# Edits to a three-helix minibinder against a streptococcal thioesterase family protein

The target was a thioesterase family protein from Streptococcus. The binder covered a surface built mostly from strands, with neighbouring loops at its margins. This surface mixed a few greasy side chains with polar ones, and carried an acidic residue on one side and basic lysines on the other. The complexes and the binding outcomes described here were all computed; none was measured in the laboratory.

Target sequence: MKEFKTKELKIFENYETLLVEYGHVIVSTNVVESSLNYHQTAHGGYLFALSDQIAGAVSVSTGFDTVTQQSSINYLKSGKLGDVLTIEGTCIHDGKKTKVNEVVIKNQKNKILTRAVFTMYVTGKRESE

Starting binder sequence: SQDEELARLVVEFTKAAEAGDVEEMKRLVREYKELAAKDPNPEPFKLPIEHLERVVERVAAAQ

A model of the two together, with the target as the first chain:
Amino acid sequence: MKEFKTKELKIFENYETLLVEYGHVIVSTNVVESSLNYHQTAHGGYLFALSDQIAGAVSVSTGFDTVTQQSSINYLKSGKLGDVLTIEGTCIHDGKKTKVNEVVIKNQKNKILTRAVFTMYVTGKRESE
Amino acid sequence: SQDEELARLVVEFTKAAEAGDVEEMKRLVREYKELAAKDPNPEPFKLPIEHLERVVERVAAAQ
């Protein structure tokens, strides 16, 4: 039996929250060596994981817990070591049972790296304090 | 190139942050800001610079 081993990805430890509003979230991070693929560009899975996390945060900003039901992502430009990324999520459909959240990742020159759309299934309402 | 130098500053900034070297972090952010200001279109750097400054604040507060 072959054993599969992989290195744990730590994609959410060094981020800063720049904006949280109803249906709108912006966070930032910078590309580090552990985020790179063999070609020395940001791994597609790393960019997707950032996008999925922010899609969830957008739903939470509207008062609801959700899970990702479906998504699509376009990889438009490579991320490089030392890029400072902004990950901007916006709720484009604020439905009762479903939400649709768009997430765009940009580099320090405001160039889009990825554009993703997430269909979220509502699993519960968050109660305030 | 400018892009390569900006990236190098962020790599060095990450190392300084890991070492808890707040003064080096501040120096590197100043250099980043100076280089970004020379870009023909400096406005996009506003949020990236805010990110670096917040990291400095977080590391400094932990000391």

In the starting model, helix 1 and helix 3 of the binder supplied nearly all the contacts. Helix 1 placed V10 against N30, G82 and V84 of the target, and V11 against L81. Helix 3 ran past E16, L18, S28 and T29, with R54 and R58 near its far end. Binder residues D3 and D39 both formed salt bridges with target K109.

1. The first mutant carried H to F at position 51, in helix 3. H51 hydrogen-bonded to target S28 and N30 and lay against E16, S28, T29 and V84. The predicted binding outcome for this edit, with the starting design as the point of comparison, was a loss. The mutant's complex could not be modelled with confidence, so its new contacts are unknown. Phenylalanine cannot hydrogen-bond through its side chain, which probably left the polar residues here unsatisfied.

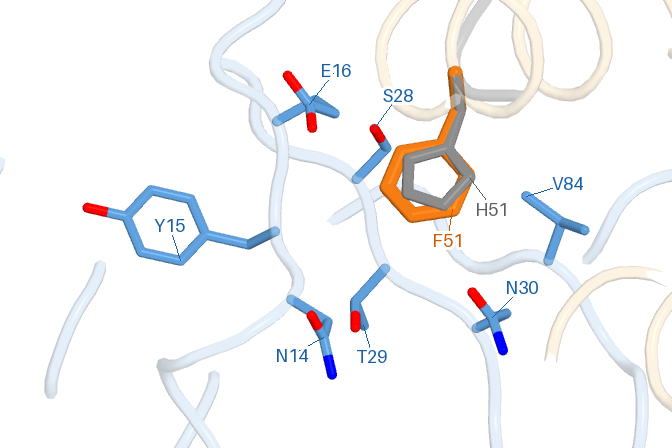
H to F at position 51, laid onto the earlier design's pose, near target E16, S28, T29, N30 and V84 (old side chain gray, new one orange, target residues blue). Only one of the repeated predictions is pictured each time, with dashes for its possible hydrogen bonds; the description keeps to bonds found in a majority of the models.

2. The next mutant carried L to F at position 52, also in helix 3. L52 made only marginal contact with target V84. Introduced into the best design so far, still the starting one, the edit produced a predicted loss in binding. No reliable pose emerged for F52. With so little contact beforehand, the interface does not explain the result; the larger ring may have been hard to accommodate.

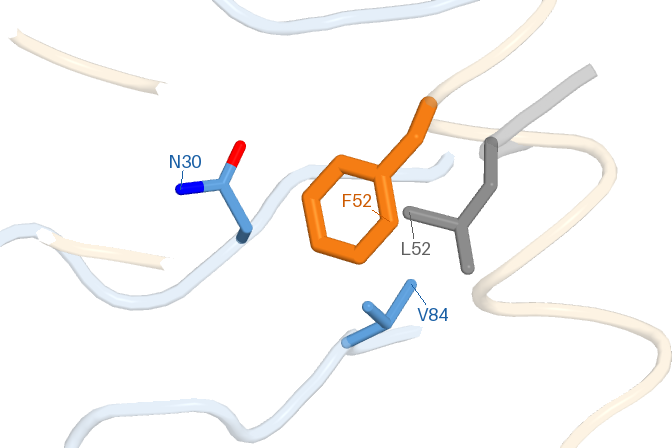
L to F at position 52, with target N30 and V84.

3. This mutant combined F to E at position 45 with R to W at position 58, both in helix 3. F45 lay against target Q108 and K109, while R58 formed a salt bridge with target E16. Together, the two edits lowered the predicted affinity of the best design so far. Neither new side chain could be placed with confidence. The pair removed an aromatic contact and a charge pairing at once, and the result cannot be assigned to either.

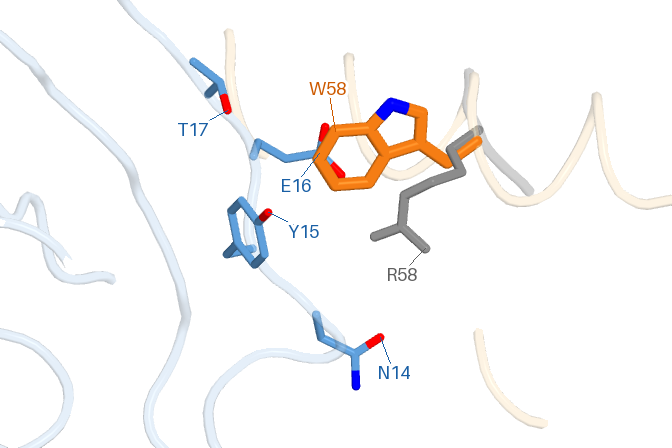
R to W at position 58, laid onto the earlier design's pose, with target N14, Y15, E16 and T17.

4. In helix 1, T was changed to V at position 14. T14 hydrogen-bonded to target N30. As a result of the edit, predicted affinity decreased relative to the best design so far. The model gave no dependable position for V14. Valine is close to threonine in size but lacks its hydroxyl, so the lost polar contact is the likely reason.

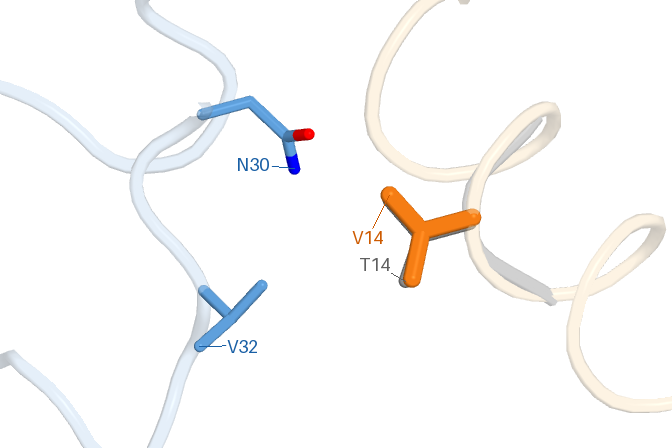
T to V at position 14, laid onto the earlier design's pose, with target N30 and V32.

5. Position 51 was edited again, this time from H to I. The histidine was still in place, with its hydrogen bonds to target S28 and N30 and its packing against E16, S28, T29 and V84. The predicted binding outcome, with the best design so far as the point of comparison, was a loss. Again the complex was not modelled reliably. Isoleucine, like phenylalanine, offers no side-chain hydrogen bond, which probably counted against it.

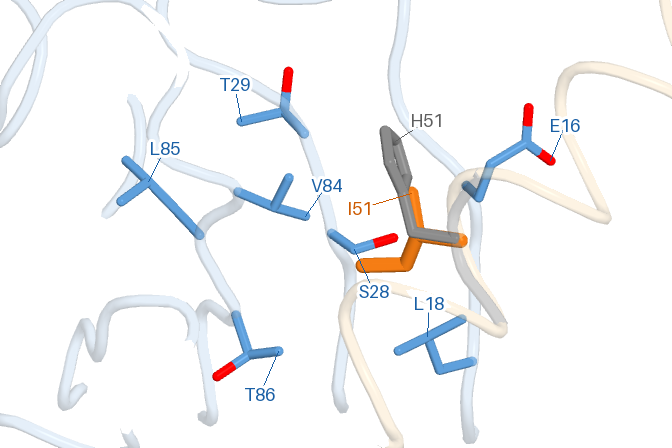
H to I at position 51, laid onto the earlier design's pose, with target E16, S28, T29 and V84 among the residues drawn.

6. V was changed to H at position 10 in helix 1. V10 sat against target N30, G82 and V84. Introduced into the best design so far, the edit produced a predicted loss in binding. The contacts of H10 could not be established. A plausible reason is that a larger, polar ring suited this spot less well than a compact greasy side chain.

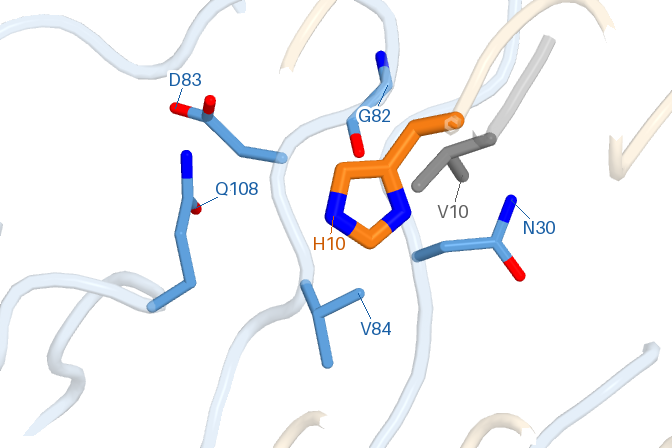
V to H at position 10, with target N30, G82, D83, V84 and Q108.

7. R was changed to L at position 58, near the end of helix 3, where the arginine formed its salt bridge with target E16. This edit lowered the predicted affinity of the best design so far. L58 had no trustworthy pose. Leucine carries no charge, so the loss of the pairing with E16 is the likeliest cause.

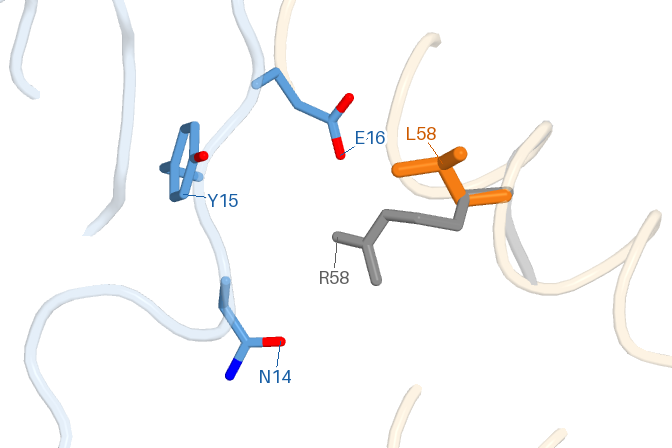
R to L at position 58, laid onto the earlier design's pose, with target N14, Y15 and E16.

8. At position 14, T was changed to D. T14 hydrogen-bonded to target N30. As a result of the edit, predicted affinity increased by a large margin over the starting design, and this mutant became the best design so far. D14 also hydrogen-bonded to N30. The same listed contact therefore cannot account for the size of the gain, though the negative charge may have strengthened it.

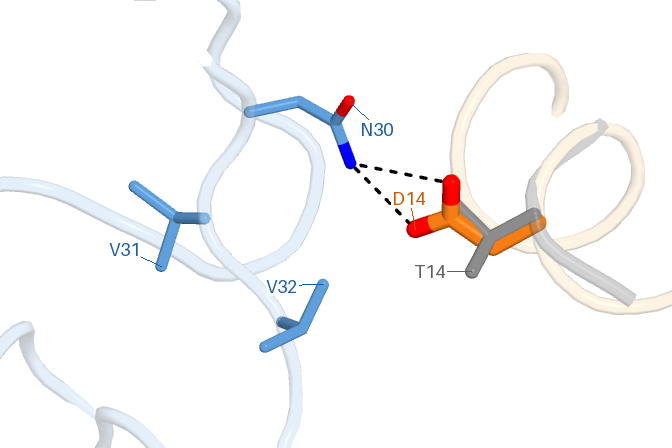
T to D at position 14, with target N30, V31 and V32.

9. With D14 carried forward, P was changed to D at position 44, at the start of helix 3. P44 lay against target K109 and N110. The predicted binding outcome, with the best design so far as the point of comparison, was a wash, and the edit was not kept. D44 touched the same two residues, and binder D39 added packing against K109. Another acid near this lysine perhaps added little because D3 and D39 were already paired with it.

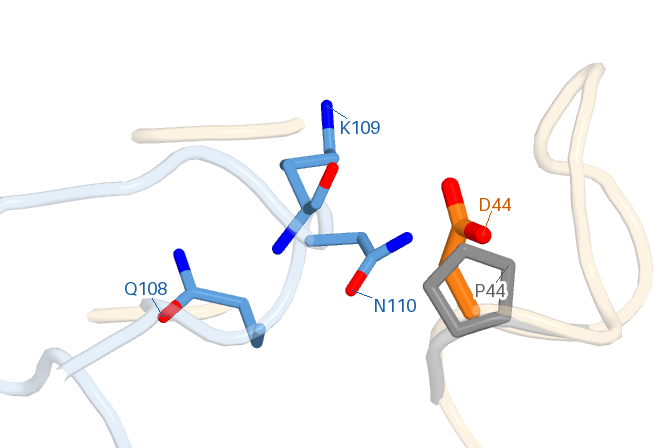
P to D at position 44, with target Q108, K109 and N110.

10. The same proline at position 44, in contact with target K109 and N110, was changed to A. Introduced into the best design so far, the edit produced a predicted gain in binding, and it was carried forward. A44 kept its contact with K109 but lost the one with N110, while binder L47 gained a contact with target I26. The smaller side chain may have let the helix settle slightly differently, favouring L47.

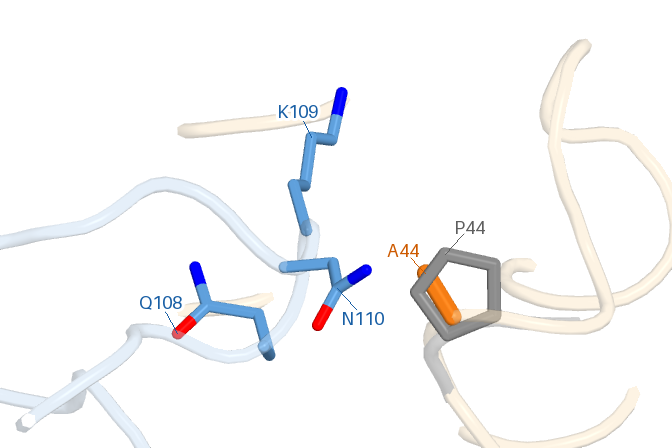
P to A at position 44, with target Q108, K109 and N110.

11. L was changed to F at position 47 in helix 3. L47 packed against target L18, I26 and T86. The edit lowered the predicted affinity of the best design so far. F47 touched the same three residues, so the contacts do not explain the loss; the bulkier ring may simply have fitted less comfortably.

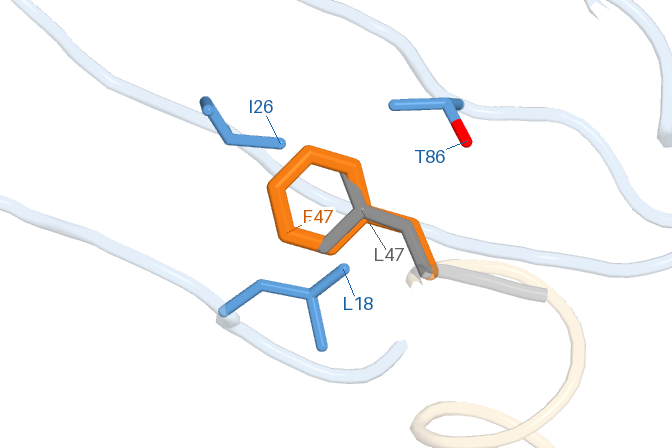
L to F at position 47, with target L18, I26 and T86.

12. This mutant paired V to T at position 11 in helix 1 with A to L at position 44 in helix 3. V11 packed against target L81, and A44 against K109. As a result of the two edits, predicted affinity decreased sharply relative to the best design so far. T11 made only slight contact with L81 and G82. L44 regained N110 alongside K109, but L47 lost I26. Weaker greasy contact at L81 and greater bulk at position 44 may both have contributed; their shares cannot be separated.

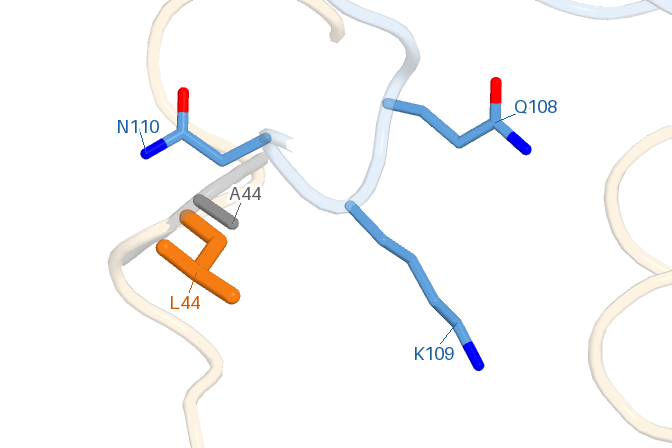
A to L at position 44, with target Q108, K109 and N110.

13. At position 14, D was changed to Y. D14 hydrogen-bonded to target N30. The predicted binding outcome, with the best design so far as the point of comparison, was a large loss. No confident placement was found for Y14. Tyrosine is polar at its tip but much larger and uncharged, so size, the missing charge, or both may be responsible.

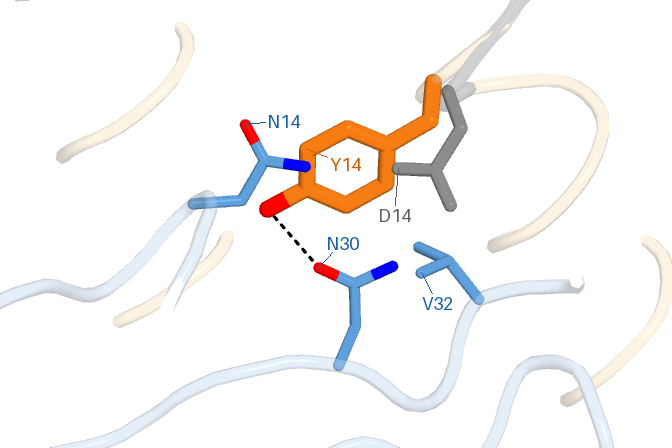
D to Y at position 14, with target N14, N30 and V32.

14. A was changed to R at position 7 in helix 1, together with H to Y at position 51 in helix 3. A7 touched target G82; H51 hydrogen-bonded to S28 and N30 and packed against S28, T29 and V84. Introduced into the best design so far, the pair produced a predicted gain in binding, and both edits were carried forward. R7 lay along K80, L81, G82 and D83, despite the like charge of K80. Y51 hydrogen-bonded to N30 and to the backbone of N14 and N30, and packed against Y15, E16, S28, T29, N30 and V84. L47 lost T86. Tyrosine's combination of an aromatic ring and a hydroxyl probably suited this mixed surface, but the gain belongs to the pair.

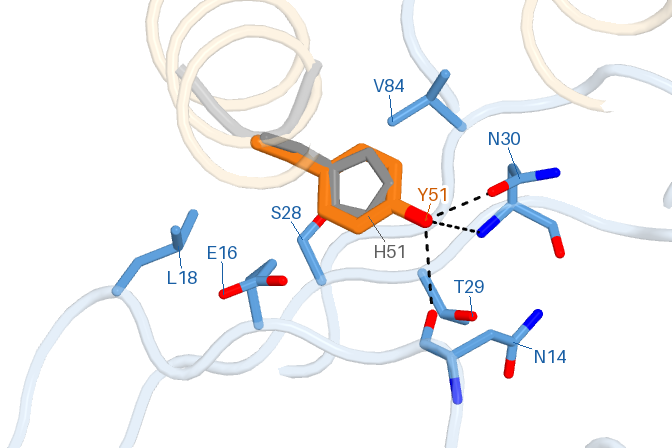
H to Y at position 51, with target N14, E16, S28, T29, N30 and V84 among the residues drawn.

15. R was changed to P at position 7, where the arginine lay along target K80, L81, G82 and D83. This edit strongly lowered the predicted affinity of the best design so far. P7 touched only G82, and the whole pose shifted: binder Q2 lost its hydrogen bond to K109, E50 its packing on L18, and Y51 its hydrogen bond to the backbone of N14. Proline fits poorly inside a helix, which probably explains the wider disturbance.

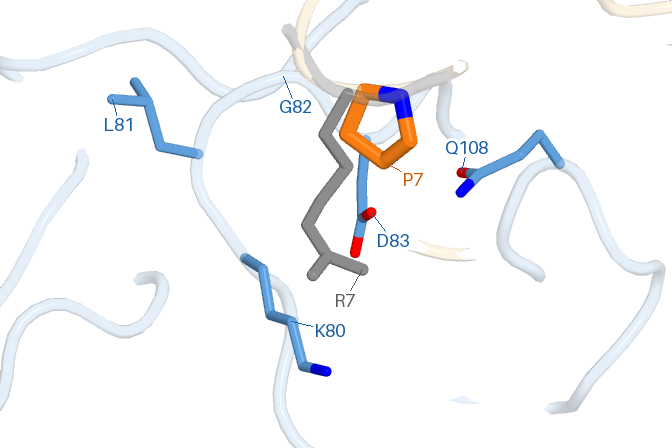
R to P at position 7, with target K80, L81, G82, D83 and Q108.

16. R was changed to F at position 58, where the arginine formed its salt bridge with target E16. As a result of the edit, predicted affinity decreased by a large margin relative to the best design so far. F58 could not be placed reliably. An uncharged ring cannot replace the charge pairing with E16, which is the likely reason.

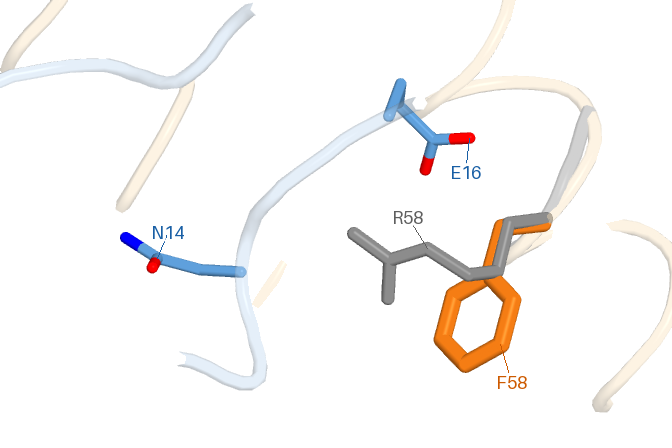
R to F at position 58, laid onto the earlier design's pose, with target N14 and E16.

The overall best was therefore the mutant carrying R7, D14, A44 and Y51, predicted to bind far better than the starting design.

Final binder sequence: SQDEELRRLVVEFDKAAEAGDVEEMKRLVREYKELAAKDPNPEAFKLPIEYLERVVERVAAAQ

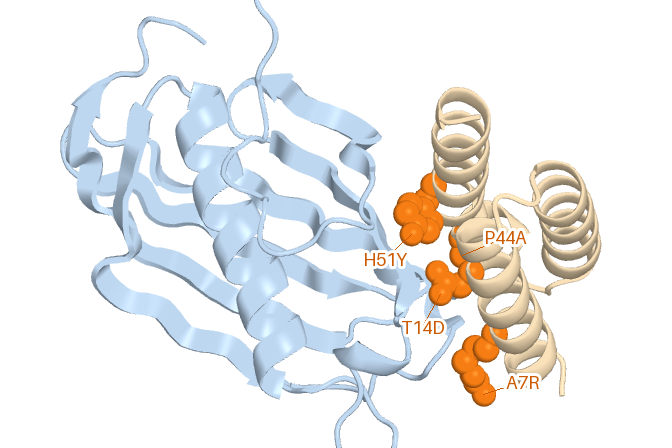
The whole final complex, with the target pale blue, the binder pale orange and the side chains that differ from the start shown as orange spheres.

Taken together, the predictions favor a binder that matches this surface's mixed character. Near target N30, position 14 favored a small acidic side chain; valine and tyrosine both fared worse. Position 51, over S28, T29 and V84, appeared to need polarity: phenylalanine and isoleucine lost ground, while tyrosine was part of a gain shared with R7. Position 58 favored arginine opposite E16, and its uncharged replacements are best avoided, though tryptophan was tried only alongside another edit. Among the greasy contacts, valine at position 10 and leucine at position 47 were preferred to the larger rings tried there. At position 44, beside K109, small alanine was favored over proline, aspartate brought no net change, and leucine failed only in company with T11. Position 7 tolerated a long arginine along K80 to D83, but proline there should be avoided. D3 and D39, both paired with K109, were never varied, so their importance remains an inference from the model.